Interviewer: The target is a bacterial UPF0033 domain-containing protein: MVWNSDSHYSNTSSGNNATGHDLECDLRGLRCPMNWVRAKVWLETLPAGSVVRLRLDDARGARELPRAAEAEGYAVLDVVHDAKANEWQILLEK

The starting nanobody, numbered sequentially along its chain, is: QVQLVESGGGLAQAGGSLRLSCAASGRTLDRYIMAWFRQPPGKEREFVAAGVWSRDLTYYADSVKGRFTISRDNAKNTVYLQMNSLKPEDTAVYYCAADDLPRQRPRNGIEYWGQGTQVTVSS

Modelled complex:
Amino acid sequence: MVWNSDSHYSNTSSGNNATGHDLECDLRGLRCPMNWVRAKVWLETLPAGSVVRLRLDDARGARELPRAAEAEGYAVLDVVHDAKANEWQILLEK
Amino acid sequence: QVQLVESGGGLAQAGGSLRLSCAASGRTLDRYIMAWFRQPPGKEREFVAAGVWSRDLTYYADSVKGRFTISRDNAKNTVYLQMNSLKPEDTAVYYCAADDLPRQRPRNGIEYWGQGTQVTVSS
Repeated sequence: MVWNSDSHYSNTSSGNNATGHDLECDLRGLRCPMNWVRAKVWLETLPAGSVVRLRLDDARGARELPRAAEAEGYAVLDVVHDAKANEWQILLEK
Repeated sequence: QVQLVESGGGLAQAGGSLRLSCAASGRTLDRYIMAWFRQPPGKEREFVAAGVWSRDLTYYADSVKGRFTISRDNAKNTVYLQMNSLKPEDTAVYYCAADDLPRQRPRNGIEYWGQGTQVTVSS
């Protein structure tokens, strides 16, 4: 799945292999390590090769979660700070 | 909806053990991440342990690794926290929490919490 400009999930113009709900996990309101625990449980329900987006509002989580994901074999494709929404978004491939 | 009730707290001496229970009603625990948090006196609530109900996925705070064990009893719809080698620093109100993964909601954090049970560890 490829992103362009401002479209993120349900509004993407391309993404048709995936639904917005199934491929995004909302981790806002959680601090480390619960943000990673929720993400990991959800990722384990998905097929290999899934490209997914994690939404965080915890700066420590935004720094640590990509490392935890890489240590477990996920590819970190991007980390974006969306200042308007006051959140970080992490793109992973399982 | 799920309702959570903790029990098993009390007074322990340093080096002692306690076992906390979190009984759930209203729904089975199959789809929740179950977690224990604690709030020490004058401090913010902090993570202790988590487990995935259907799998052997567990996480522990560094301060409790090797001393605390989270476990489950499906027949009783109950989660446990076995606390060994207790330290005065473990003194806190302990909370059970359930994270309803299939019904994720933006900015909600963890929706379901018990009332808490006091654990006091004397030196």

Designer: All structures and binding outcomes here are computational predictions, and none comes from an assay.

Interviewer: What do R55A in CDR2 and P106T in CDR3 do?

Designer: They are predicted to be neutral, so the starting design remains the parent, the best design so far. Position 55 has no lasting target contact either way, and position 106 merely trades a graze of target D26 for one of R28.

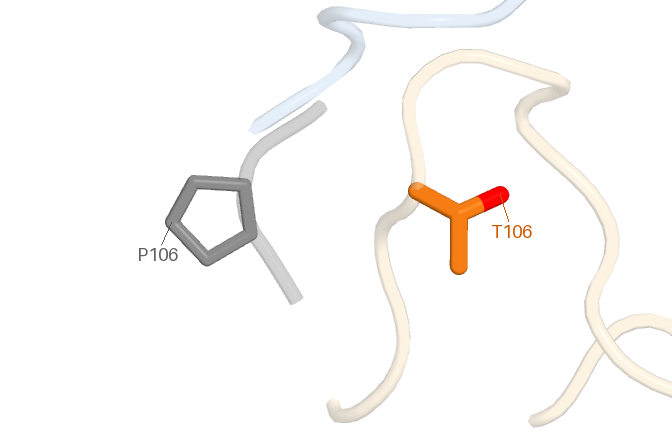
P106T, with the old binder overlaid on the new pose, the old side chain gray and the new orange; target residues, otherwise blue, are too distant to draw. The close-ups each come from a single predicted structure, whose polar contacts are dashed; the text goes by what most predictions agree on, which may be fewer bonds.

Interviewer: What about A35M in CDR1 with Y59W in CDR2?

Designer: Predicted affinity decreases sharply. In the parent, A35 brushes target M34 and Y59 rests on target V37, both on a helix. The variant cannot be placed reliably, so crowding by the larger side chains is only a guess.

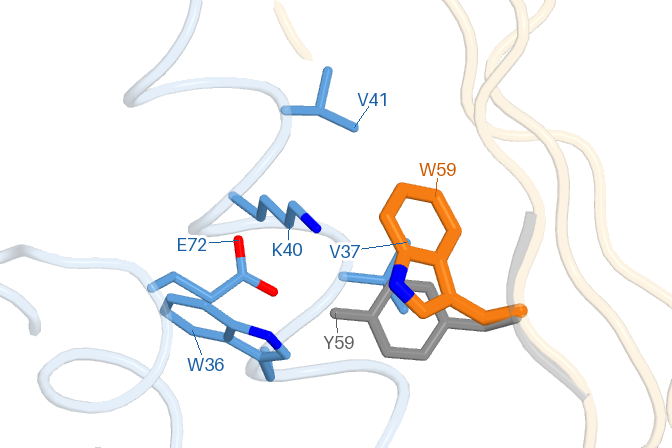
Y59W, overlaid on the parent's pose, with target W36, V37 and K40.

Interviewer: And Y59K with I110V in CDR3?

Designer: This is expected to be a much weaker binder, again without a dependable pose. The parent's Y59 and I110 lie against target V37 and L30, respectively, and a charged lysine and shorter valine may cover those hydrophobic residues poorly.

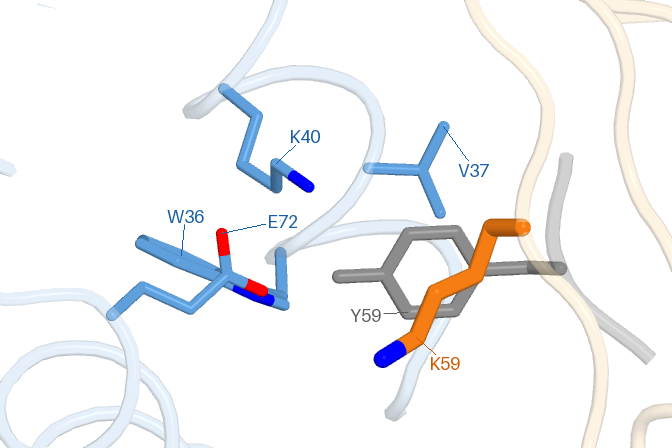
Y59K with target W36, V37, K40 and E72.

Interviewer: Suppose L57Y in CDR2 comes with Q104L and P106T in CDR3?

Designer: Predicted affinity is essentially unchanged, and the parent stays. Y57 settles against target K40 and E44, hydrogen-bonding to the latter. L104 gains packing with target R38, V41 and W42, while T106 still only skims target D26. The added contacts leave the lack of benefit unexplained.

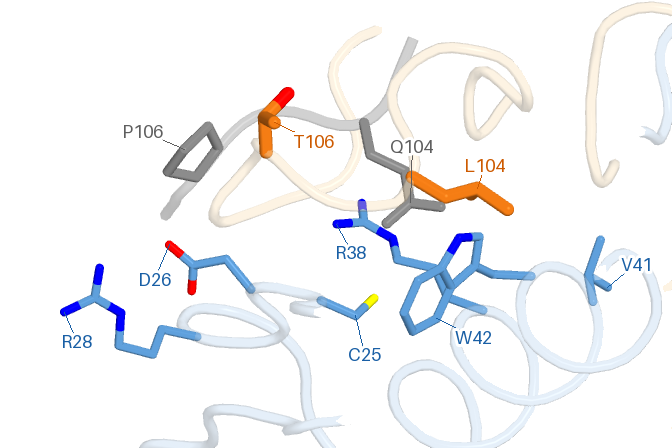
Q104L and P106T with target D26, R38, V41 and W42.

Interviewer: How does L57Y fare with P102A in CDR3?

Designer: The pair is predicted to improve binding, and this variant becomes the parent. Where leucine only grazed target K40 and E44, the longer tyrosine lies against both and hydrogen-bonds to E44. Position 102 has no steady contact. The pose shifts, adding a hydrogen bond from binder Y59 to target K40 but losing the salt bridge from framework E44 to target R31. Tyrosine plausibly suits this polar patch, though neither mutation is isolated.

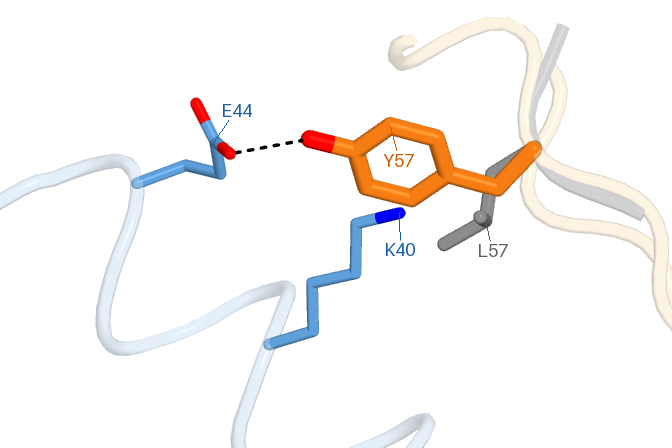
L57Y with target K40 and E44, the old binder overlaid on the new pose.

Interviewer: What happens with Y57F plus L101V and I110F in CDR3?

Designer: Predicted affinity is far lower. Lacking the hydroxyl, F57 keeps its packing but loses the hydrogen bond to target E44. V101 gives up target V41 while gaining a backbone bond to R38, and F110 still meets target M34. Binder I33 also loses target M34 and V37, so several losses may contribute.

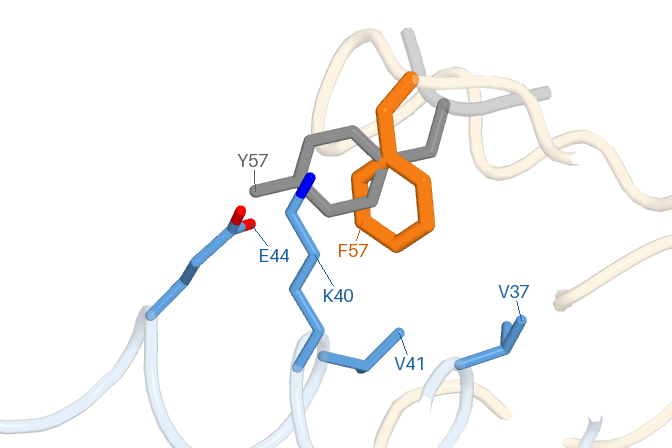
Y57F with target V37, K40, V41 and E44.

Interviewer: And R55F and Y57H, with R105N in CDR3?

Designer: They are predicted to impair binding. F55 adds contact with target V41, but H57 hardly reaches target K40 and E44, losing the hydrogen bond. N105 drops the arginine's packing against target L30 and R38. Those losses may outweigh any relief of charge repulsion near R38.

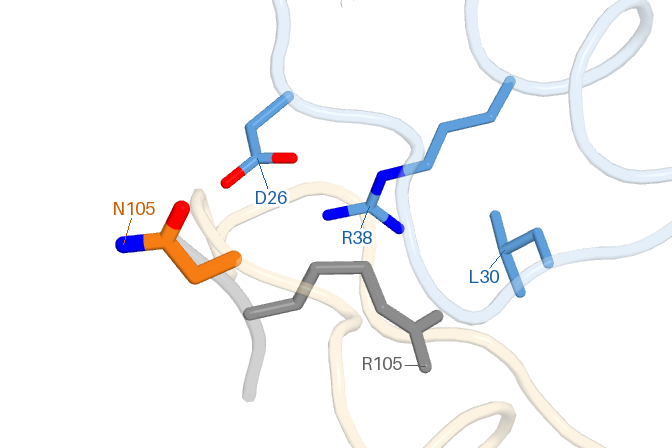
R105N with target D26, L30 and R38.

Interviewer: What of D99P and R107G, both in CDR3?

Designer: These are predicted to be strongly deleterious, and no trustworthy pose emerges. The parent's D99 forms a salt bridge with target R38, and its R107 leans on target R28. Proline removes the charge, glycine removes the side chain, and either could alter the loop's shape.

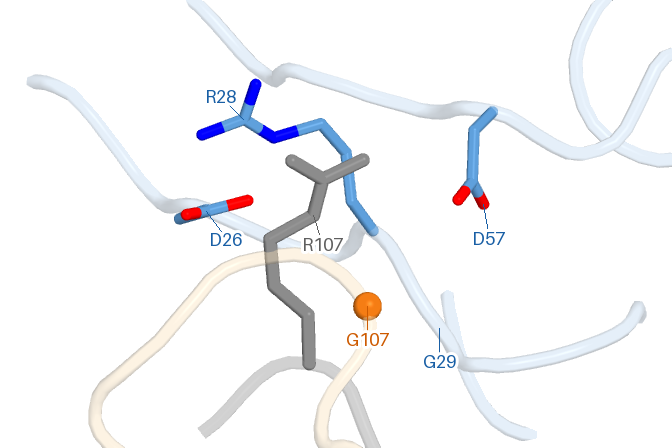
R107G with target D26, R28, G29 and D57.

Interviewer: How about D99M with R103P, in the same loop?

Designer: Predicted affinity decreases. In a shifted pose, M99 nestles against target L30, M34 and R38 but cannot form the salt bridge, and P103 loses the backbone hydrogen bond to R38. Hydrophobic contact seems a poor substitute for these polar interactions.

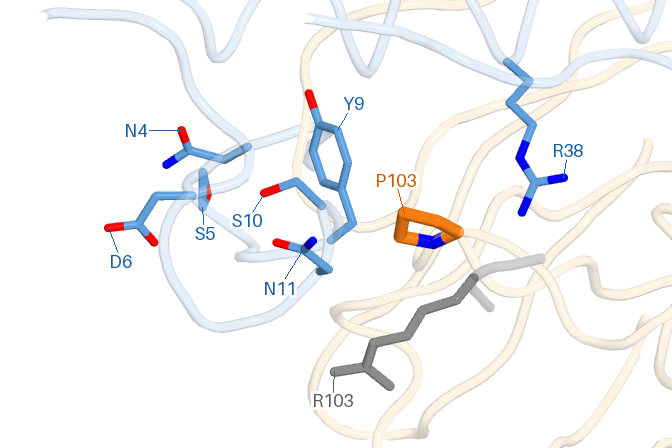
R103P with target Y9, R38 and nearby residues.

Interviewer: And Y59W with D100Y in CDR3?

Designer: That variant is expected to be a weaker binder. W59 stays against target V37 but lacks the tyrosine's hydrogen bond to target K40, and Y100 loses a backbone bond to target R38. Either loss could matter, and the larger rings add no evident packing in return.

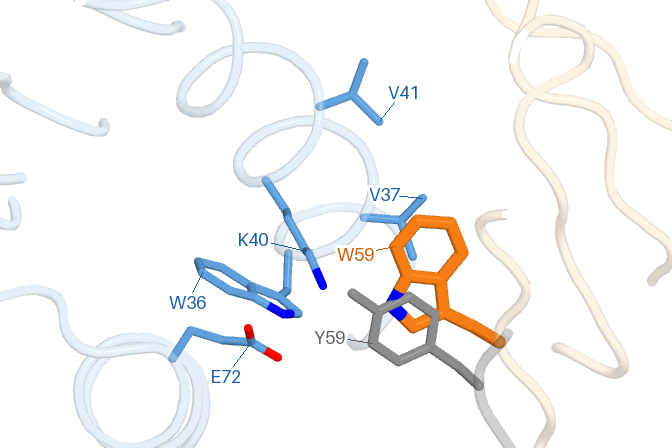
Y59W with target W36, V37, K40 and V41.

Interviewer: What does I33R in CDR1 do alongside L101F?

Designer: Predicted affinity decreases greatly, and the complex has no reliable arrangement. The parent's I33 sits against target M34, V37 and R38, and its L101 against target V41. Arginine would bring positive charge to a largely hydrophobic patch beside R38, a plausible penalty, though phenylalanine's bulk may also count.

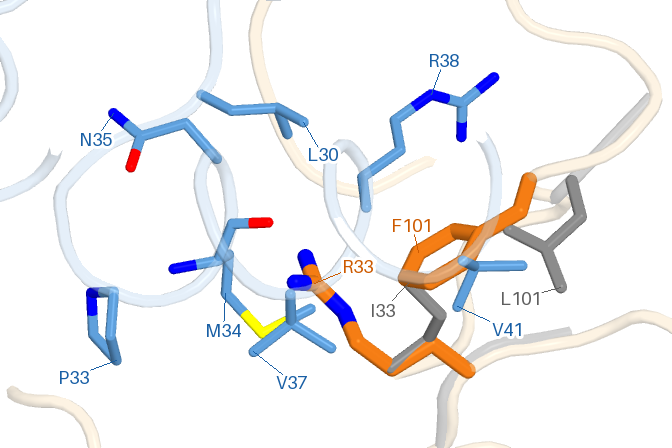
I33R and L101F, overlaid on the parent's pose, with target M34, V37, R38 and V41.

Interviewer: What about T28S in CDR1 with P106T?

Designer: Predicted affinity increases, and both mutations carry forward. Binder position 28 stays out of contact. With a shift in pose, T106 hydrogen-bonds to the backbone of target D26 and R28 and fits against L30 and R38, where proline had no steady contact. Threonine's hydroxyl and methyl suit such a mixed site. Earlier variants with P106T lacked these bonds and were predicted to be neutral, so its value probably depends on the surrounding sequence and pose.

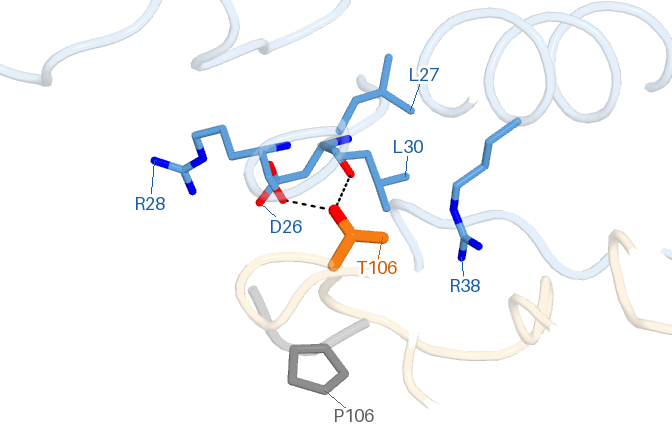
P106T with target D26, R28, L30 and R38, the old binder overlaid on the new pose.

Interviewer: And D99P with T106I?

Designer: Together they are predicted to impair binding severely, leaving no credible pose. Proline cannot keep the salt bridge to target R38, and isoleucine has no hydroxyl to offer the target's loop backbone. Their separate costs are unknown.

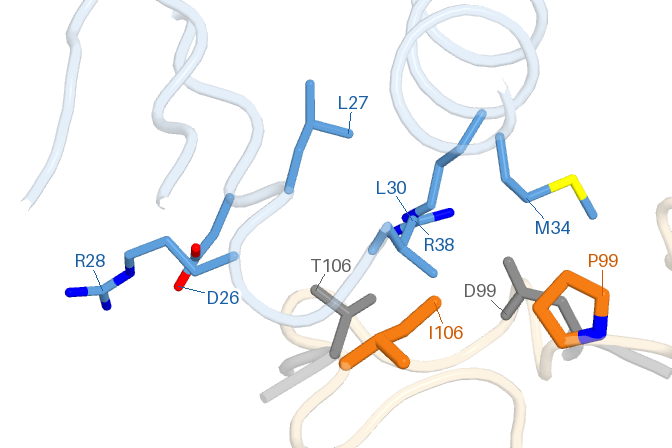
T106I and D99P with target D26, R28, L30 and R38.

Interviewer: How do I33L, G51Q and R55Y fare?

Designer: Predicted affinity is much lower. L33 keeps target M34 and V37 but loses R38, and Y55 replaces the parent's salt bridge to target E44 with a hydrogen bond. The pose moves, and binder Y57 loses target E44. Q51 in CDR2 makes no steady contact, but replacing glycine might strain that loop.

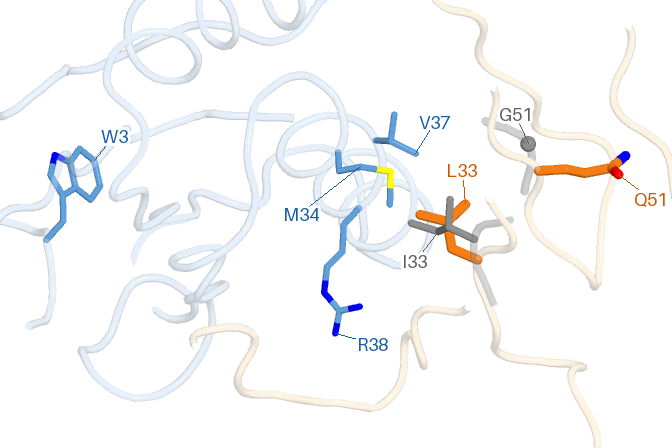
I33L and G51Q with target W3, M34, V37 and R38.

Interviewer: What if CDR2 takes R55M, Y57I and T58H?

Designer: The combination is predicted to be deleterious. M55 and I57 both contact target V41 and lose target E44, while H58 stays unengaged. As the pose shifts, binder Y59 loses its hydrogen bond to target K40. The new packing apparently fails to compensate.

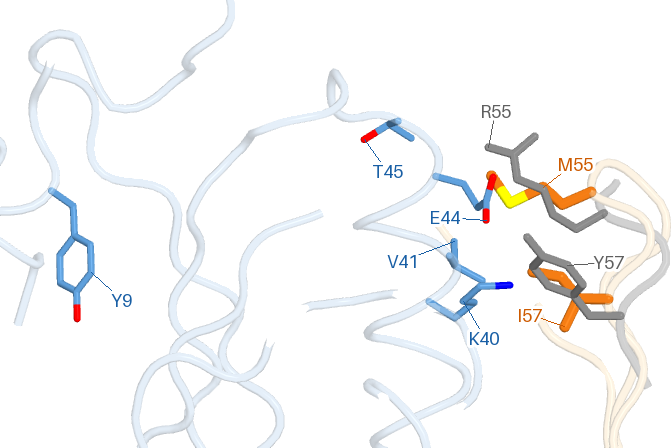
Y57I and R55M with target K40, V41 and E44.

Interviewer: And R55A and D56N in CDR2, with R105D?

Designer: This is expected to be a stronger binder and becomes the parent. A55 trades the salt bridge with target E44 for packing against V41. Binder A50 and Y57 gain contact with target V37, and Y57 hydrogen-bonds to target W36, while binder Y59 loses its bonds to target W36 and K40. Neither N56 nor D105 engages the target steadily. CDR2 may fit the helix better, but R55A was also in an earlier variant predicted to be neutral, so it cannot take sole credit.

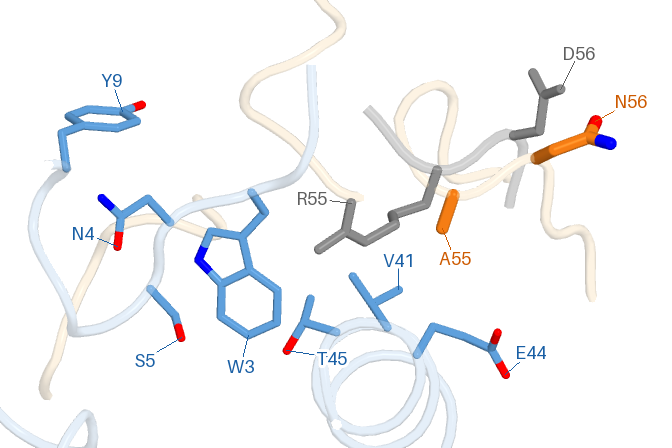
R55A and D56N with target W3, V41, E44 and T45.

Interviewer: What about V52F in CDR2 with D99W?

Designer: Predicted affinity decreases steeply. F52 contacts target V41 as valine did, while W99 exchanges the salt bridge to target R38 for contact with M34. The pose shifts, and binder I33 and A35 lose target M34, suggesting that added bulk compounds the lost charge.

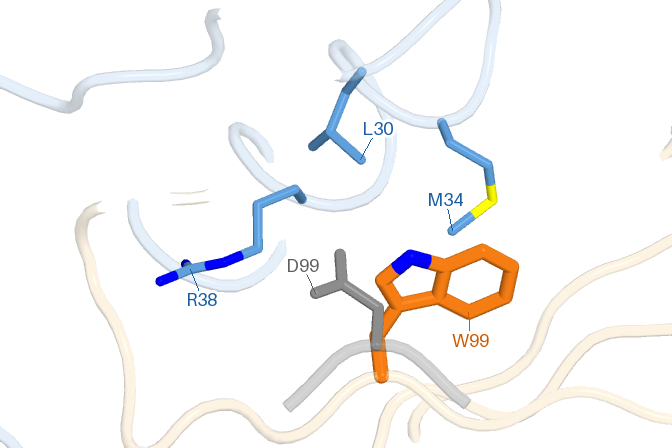
D99W with target L30, M34 and R38.

Interviewer: Which design is best overall?

Designer: The one carrying T28S, R55A, D56N, L57Y, P102A, R105D and P106T. Its predicted affinity is far higher than the starting design's, and its interface is modelled with confidence. Its sequence is: QVQLVESGGGLAQAGGSLRLSCAASGRSLDRYIMAWFRQPPGKEREFVAAGVWSANYTYYADSVKGRFTISRDNAKNTVYLQMNSLKPEDTAVYYCAADDLARQDTRNGIEYWGQGTQVTVSS

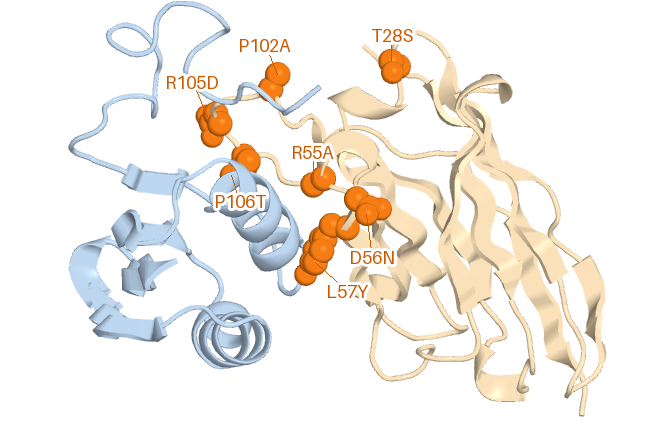
The final complex, with the target pale blue, the binder pale orange and side chains that differ from the start as orange spheres.

Interviewer: What does this target want from a binder?

Designer: The predictions favor hydrophobic cover for target P33, M34, V37 and V41. The binder supplies it through aliphatic I33, V52, L101 and I110, small A35, A50 and A55, and aromatic F37, F47 and Y59.

Around that patch, they favor well-placed polar groups. Binder D99 pairs its negative charge with target R38, supported by backbone hydrogen bonds from binder D100 and R103. Tyrosine at 57 combines packing with hydrogen bonds to target W36 and E72. Threonine at 106 and the backbone of R107 engage the target's loop around D26 and R28.

The predictions disfavor variants that remove the acid at 99, replace either tyrosine at 57 or 59, or put charge or bulk at 33 and 35, although each of those mutations came with others.